# Designing a minibinder for a pyridoxamine 5'-phosphate oxidase family protein

The target is a pyridoxamine 5'-phosphate oxidase family protein from Nitrososphaerota, possibly one domain of it.

Target sequence: MIQYLIDSDIPIRLACLSTSDWPAVVSLWYVYRGEKFYCATQNTAKIVKYLRCSPKCGFEIAGDRFPYRGIRGYGKASILKDKGEDILRLLVQKYFKGKETSRLYKLLLSEKHLQDEVAIEVAPVSMFEWDYKERMSDSV

Starting binder: GIDVEALSEEESDDLALDLMRALQQYDEDEEDDPDFIAARDLLIAALRAYDPDIDEEDSRALVEMYLRYR

The two are predicted to dock like this:
Amino acid sequence: MIQYLIDSDIPIRLACLSTSDWPAVVSLWYVYRGEKFYCATQNTAKIVKYLRCSPKCGFEIAGDRFPYRGIRGYGKASILKDKGEDILRLLVQKYFKGKETSRLYKLLLSEKHLQDEVAIEVAPVSMFEWDYKERMSDSV
Amino acid sequence: GIDVEALSEEESDDLALDLMRALQQYDEDEEDDPDFIAARDLLIAALRAYDPDIDEEDSRALVEMYLRYR
């Protein structure tokens, strides 16, 4: 179960093929629902172009502090033009907790910004998790 | 430059939105570019102009989070 990572503010890292055939790695805000990961960004973002051209991607959600836990896998991305606002609203609830009066929060949700927002849906094909806290507790 | 404190709230919002989009055109390895740095610092200042509860350090942290994860 990946719930303990979902409840944190750790971003997802997506690995994808760029248009120059070099691998790209991008950190994004995400929510996990319906067994899929959802991100949102502007339709003009480079990651959107890359995933439209080559939708197979890798992903990782991992903390960099003890106890080390993570989820890694690969899947297929879809760009959802009609879900950008809905997903961005979920993302700011998660990542802007306590900052809802900030001007950046308000601008992210402004009509001028929302009209160009798209969702990135990542459907996992394969996924595994690790939790060194459990293994290290056993060895102590 | 631009005196962000002389702008109306609407002008300041439009500037901030324009800067948010412009900054997204830079890759992470281009963040040492003086034009990127100037635009980021201007966005930080613009966001503070109409937000009395945020100091420069907090505004910078929010902008860095936005740039990193969007």

All structures and binding outcomes here are computed, not measured.

## 1. Y50H, D51E and I54Y

Q: Where do Y50H, D51E and I54Y put the binder relative to the starting design?

A: Ahead in predicted binding, so this candidate becomes the running best. His50, in the binder's second helix, rests on target Arg103 as the tyrosine did. In the following loop, Asp51 only grazed the target, whereas the longer Glu51 lies against target Ser102 and Arg103 and hydrogen-bonds to the latter's backbone. Tyr54 adds a hydrogen bond to target Thr101, where isoleucine had no lasting contact. Extra reach may help, though no single replacement can take the credit.

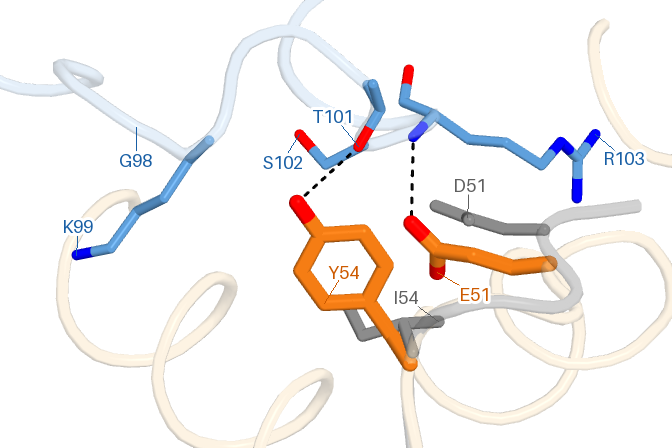
D51E and I54Y near target Thr101, Ser102 and Arg103, with old side chains gray, new ones orange and target residues blue. The close-ups each come from a single predicted structure, whose polar contacts are dashed; only those that persist from model to model count as bonds in the text.

## 2. Q24L and E28Q

Q: What's the verdict on Q24L with E28Q?

A: Unfavourable, with far weaker predicted binding, so both are dropped. In the first helix, Leu24 keeps contact with target Gln42 and reaches Ala45, but loses glutamine's hydrogen bond to Thr41. Loop position 28 only brushes the target either way. A greasy side chain may suit this polar patch poorly.

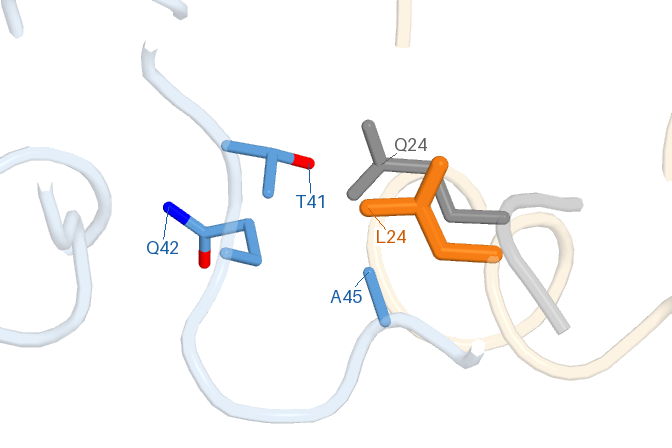
Q24L beside target Thr41, Gln42 and Ala45.

## 3. H50R and E51P

Q: Could H50R and E51P weaken the interaction?

A: Yes, they likely weaken it, and the running best stands. Arg50 still lies against target Arg103, pairing like charges, while Pro51 loses glutamate's contacts with target Ser102 and Arg103. Either could be costly.

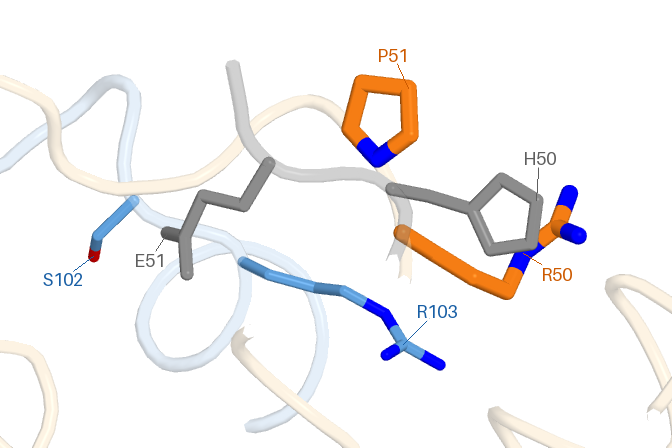
H50R and E51P near target Ser102 and Arg103.

## 4. A16L, L62Y and R70H

Q: Is the candidate with A16L, L62Y and R70H stronger, weaker or unchanged?

A: Much weaker in the prediction, and it is discarded. Leu16 gains contact with target Leu107, and Tyr62 meets target Phe96 and Lys99 as leucine did. At the binder's tail, His70 trades a salt bridge with target Glu117 for a hydrogen bond. Binder Met20 also loses target Leu108, so added bulk may disturb the fit.

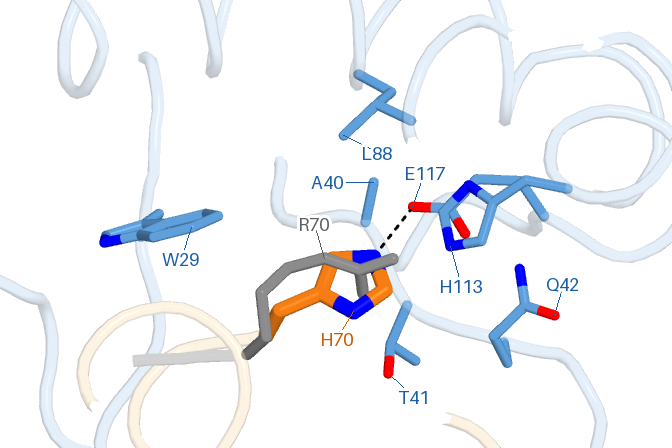
R70H among target Trp29, Thr41, His113 and Glu117.

## 5. S12E and Q25F

Q: Would S12E and Q25F hurt the binder's grip?

A: Yes, predicted binding falls sharply, so neither stays. In the first helix, Glu12 turns serine's hydrogen bond with target Arg103 into a salt bridge, and Phe25 settles on target Thr44 and Lys46, which glutamine only skimmed. These apparent gains don't explain the result, though binder Leu47 does lose its backbone hydrogen bond to target Arg103.

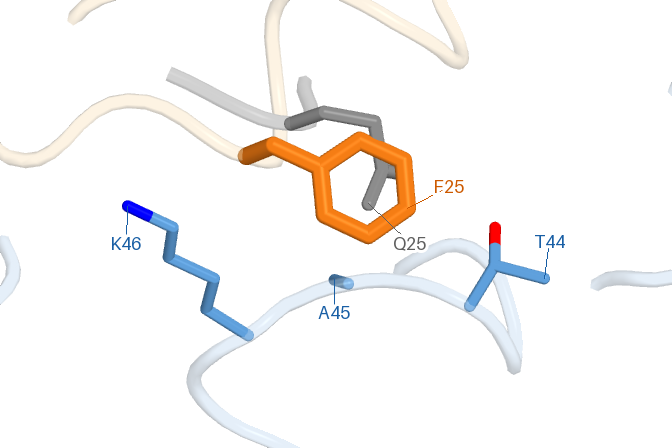
Q25F beside target Thr44, Ala45 and Lys46.

## 6. L17M and Y66I

Q: Where does the candidate with L17M and Y66I stand against the running best?

A: Behind it in predicted binding, so it is set aside. Met17 keeps target Leu107 but exchanges Lys112 for His113. In the third helix, Ile66 adds target Trp29 and Phe96 to tyrosine's partners, Leu104 and Leu108. Binder Met20, however, slips off target Leu108, suggesting that shape matters on this hydrophobic surface.

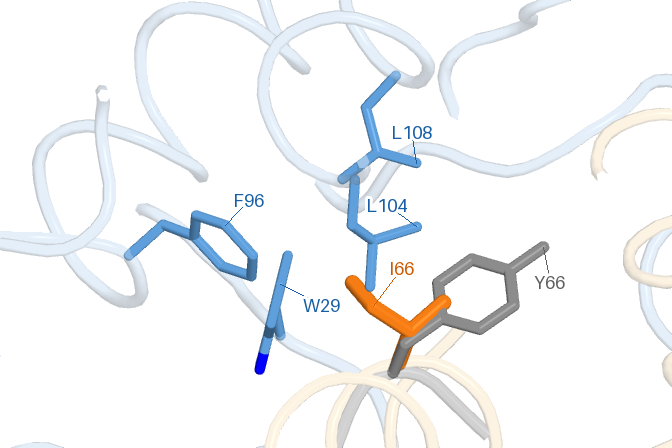
Y66I among target Trp29, Phe96, Leu104 and Leu108.

## 7. D13Q, D27E and Y69F

Q: What's the verdict on D13Q, D27E and Y69F?

A: Unfavourable: modelled binding weakens, and none is kept. Neutral Gln13 cannot make aspartate's salt bridge to target Arg103, a plausible cause. Glu27 preserves the salt bridge to target Lys46 but loses the packing, while Phe69 reproduces tyrosine's contacts with target Pro11, Ser27 and Trp29.

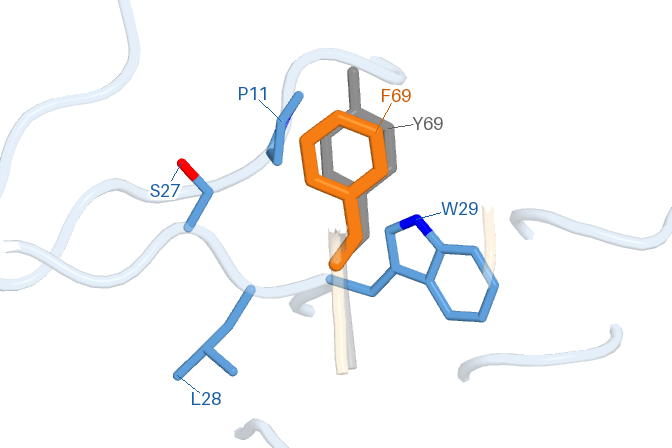
Y69F near target Pro11, Ser27, Leu28 and Trp29.

## 8. A46R

Q: Could A46R weaken the interaction?

A: Yes, the predicted loss is large, so alanine stays. In the second helix, the backbones of Ala46 and Leu47 both hydrogen-bond to target Arg103. With Arg46, both bonds disappear. A long, positive side chain probably discourages the target's arginine from settling here.

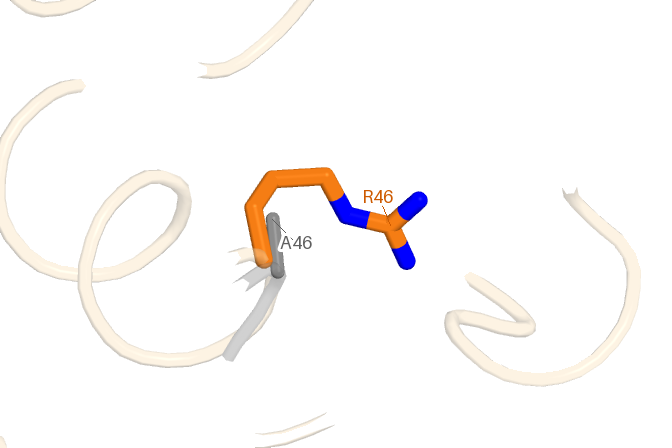
A46R, with no target residue close enough to be drawn.

## 9. R68E and R70L

Q: Do R68E and R70L make a stronger binder, a weaker one or no change?

A: Essentially no predicted change, and the running best stands. Position 68 only brushes target Ser27 either way. Leu70 gives up arginine's salt bridge to target Glu117 but nestles against Trp29, Leu88 and Leu108. Hydrophobic packing may offset the lost polar contacts.

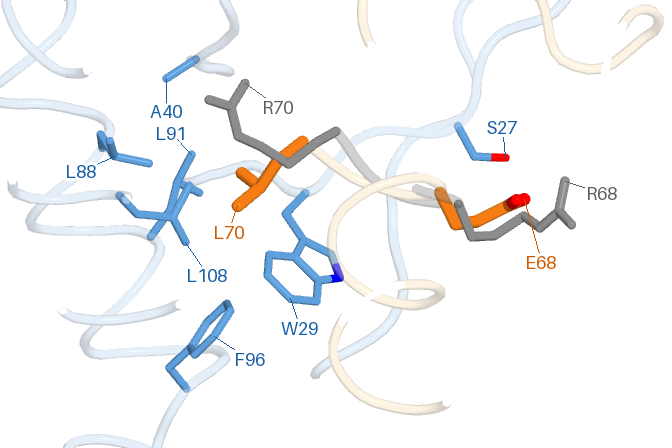
R68E and R70L near target Ser27, Trp29, Leu88 and Leu108.

## 10. L47G

Q: Would L47G hurt the binder's grip?

A: Yes, severely in the prediction, so leucine remains. Leu47 sits against target Arg103 and Leu104, whereas glycine loses that packing and the backbone hydrogen bond to Arg103. Binder His50 loses its contact too. Glycine probably leaves a hollow and may loosen the second helix.

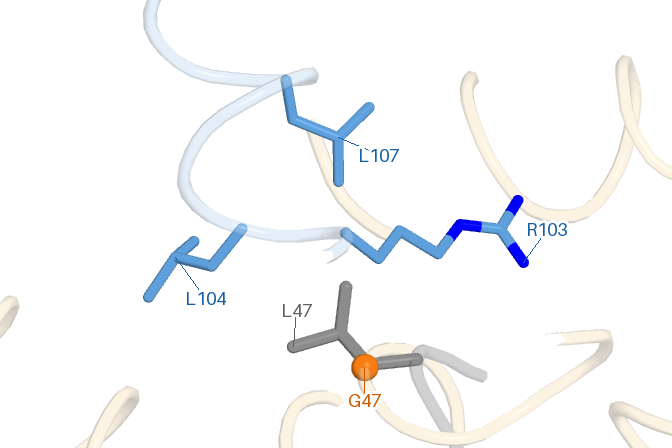
L47G near target Arg103, Leu104 and Leu107.

## 11. D53H

Q: Where does D53H stand against the running best?

A: About level in predicted binding, and it is not adopted. Neither residue at this loop position holds a lasting contact with the target, which fits the neutral result.

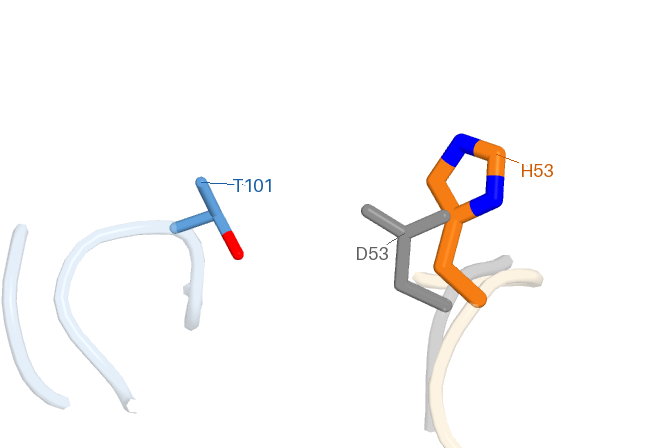
D53H near target Thr101.

## 12. R21Y

Q: What's the verdict on R21Y?

A: Neutral: computed binding is about the same, and arginine stays. Arg21, in the first helix, forms a salt bridge with target Asp116, while tyrosine merely grazes target Gln42 and Thr44. That bridge appears dispensable, perhaps because water competes for both charges.

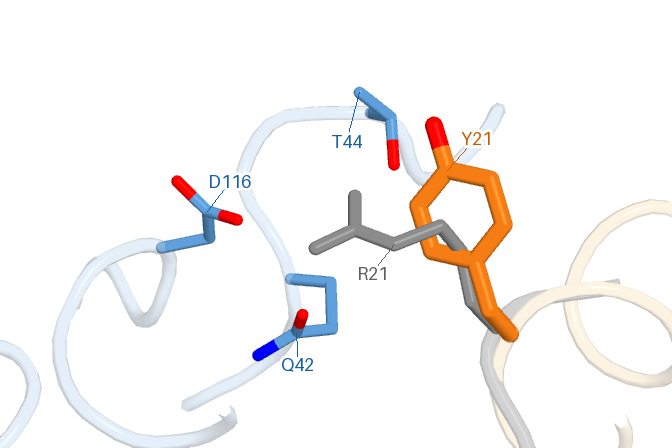
R21Y near target Gln42, Thr44 and Asp116.

## 13. L17I and E30K

Q: Could L17I and E30K weaken the interaction?

A: Yes, they are predicted to, and both are dropped. Ile17 touches target Leu107 and Lys112 just as leucine does. In the loop, Lys30 loses glutamate's faint contact with target Lys46, possibly through repulsion. This candidate cannot separate the two effects.

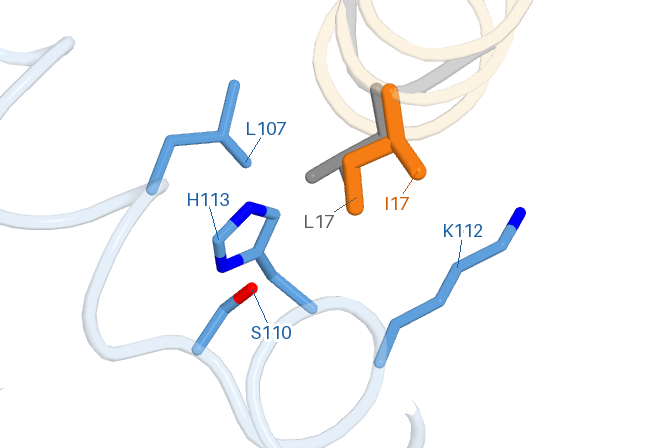
L17I near target Leu107, Lys112 and His113.

## 14. E51L and D53E

Q: Which bin fits E51L with D53E: stronger, weaker or no change?

A: Weaker, as modelled, so the running best holds. Leu51 still touches target Arg103, but loses Ser102 and cannot make glutamate's hydrogen bond. Position 53 remains unengaged. As with proline, losing the polar group at 51 is the likely problem.

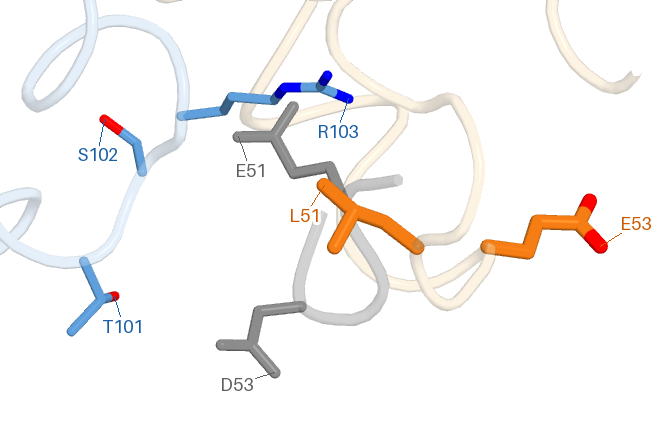
E51L and D53E near target Thr101, Ser102 and Arg103.

## 15. L17I

Q: Would L17I alone hurt the binder's grip?

A: Yes, predicted binding weakens, so leucine stays. This could account for candidate 13 without E30K. Both side chains meet target Leu107 and Lys112, so the contacts don't explain it. Isoleucine branches nearer the backbone and may fit the first helix less comfortably.

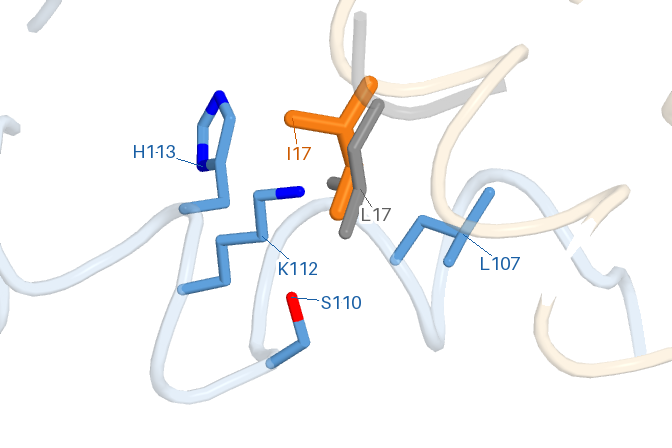
L17I beside target Leu107, Ser110 and Lys112.

## 16. Q24S and D58E

Q: Where do Q24S and D58E place this candidate?

A: Ahead in predicted binding, making it the new running best. Ser24 keeps contact with target Gln42 and hydrogen-bonds to Thr44 instead of Thr41. Position 58, in the third helix, stays unengaged. Salt bridges also shift: binder Glu9 and Asp13 reach target Lys106, and Asp18 takes over from Asp14 at target Lys112. A small polar residue at 24 may let the helix settle better, though neither replacement is tested alone.

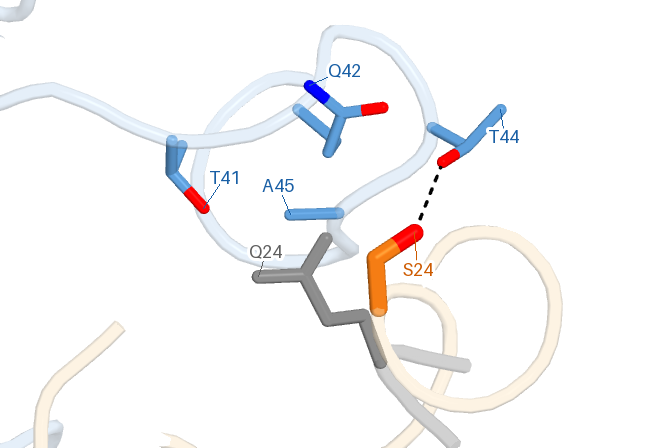
Q24S beside target Thr41, Gln42 and Thr44.

## 17. E28P, A46E and Y69F

Q: What's the verdict on E28P, A46E and Y69F?

A: Unfavourable, with weaker predicted binding, so none is retained. In the running best, Glu28 now hydrogen-bonds to target Ser27, and proline loses that hold. Glu46 keeps the backbone bond to target Arg103, and Phe69 keeps tyrosine's contacts, leaving Pro28 the most visible suspect.

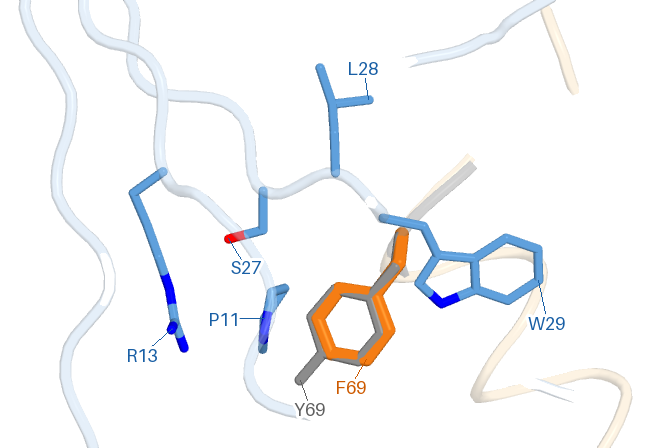
Y69F near target Pro11, Arg13, Ser27 and Trp29.

## 18. D14E

Q: Could D14E weaken the interaction?

A: Unlikely: predicted binding stays similar, and aspartate remains. This first-helix position no longer has a steady target partner, and the longer glutamate finds none either.

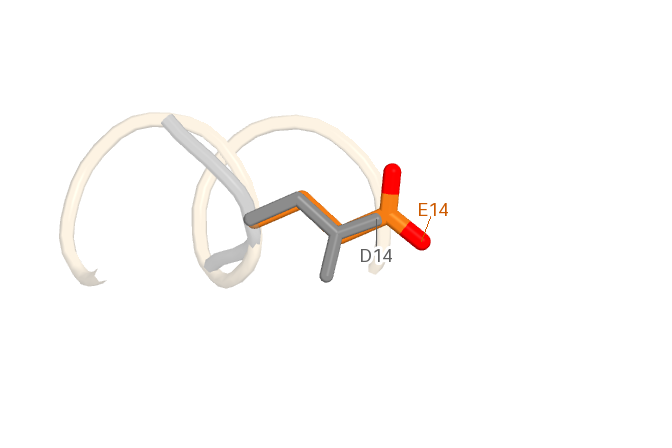
D14E, with no target residue near enough to be drawn.

## 19. Y69G

Q: Does Y69G give a stronger binder, a weaker one or no change?

A: A stronger binder in the prediction, and it becomes the running best. Near the end of the third helix, glycine gives up the ring's packing on target Pro11, Ser27, Leu28 and Trp29, yet keeps the backbone-to-backbone hydrogen bond with Trp29. Binder Met65 gains its own backbone bond to target Trp29 and reaches Tyr95. Removing the ring may let the helix sit closer, something phenylalanine would not allow.

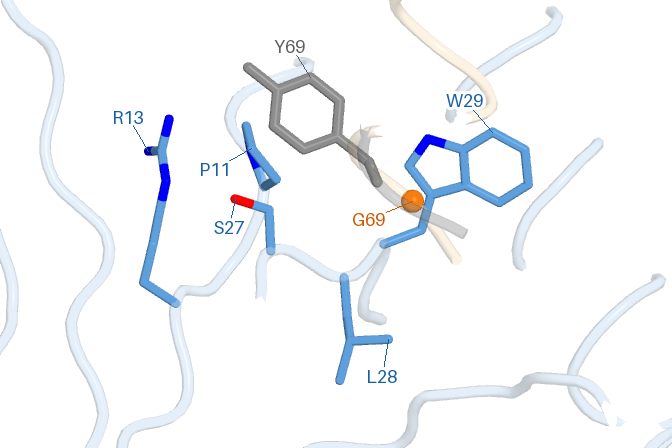
Y69G near target Pro11, Ser27, Leu28 and Trp29.

## What this target wants

The best design overall carries Q24S, Y50H, D51E, I54Y, D58E and Y69G. Its predicted binding is far better than the starting design's, and its interface is modelled with confidence.

Final binder: GIDVEALSEEESDDLALDLMRALSQYDEDEEDDPDFIAARDLLIAALRAHEPDYDEEESRALVEMYLRGR

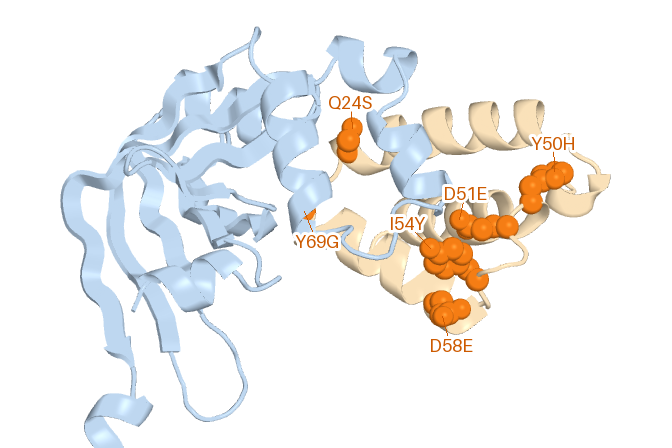
The final complex, with the target pale blue, the binder pale orange and side chains that differ from the start as orange spheres.

The predictions favor surrounding target Arg103 with the binder's Ser12, acidic Asp13, His50 and the backbones of Ala46 and Leu47. Beside them, binder Glu51 and Tyr54 supply long side chains that hydrogen-bond along target residues Thr101 to Arg103.

They also favor well-fitted hydrophobic packing. Binder Leu17, Met20, Leu47 and Tyr66 cover target Leu104, Leu107 and Leu108, while binder Leu62 and Met65 meet target Phe96. Elsewhere, the preferred design has a small polar residue at 24, acidic residues facing target Lys46 and Lys112, and glycine at 69, whose backbone pairs with target Trp29. Binder positions 14, 21, 53, 68 and 70 tolerate some change.

The clearest things to avoid are arginine at 46, glycine at 47 and isoleucine at 17, each predicted to weaken binding on its own. Nonpolar residues at 24 or 51 and a neutral residue at 13 also look risky, although they are tested only alongside other replacements.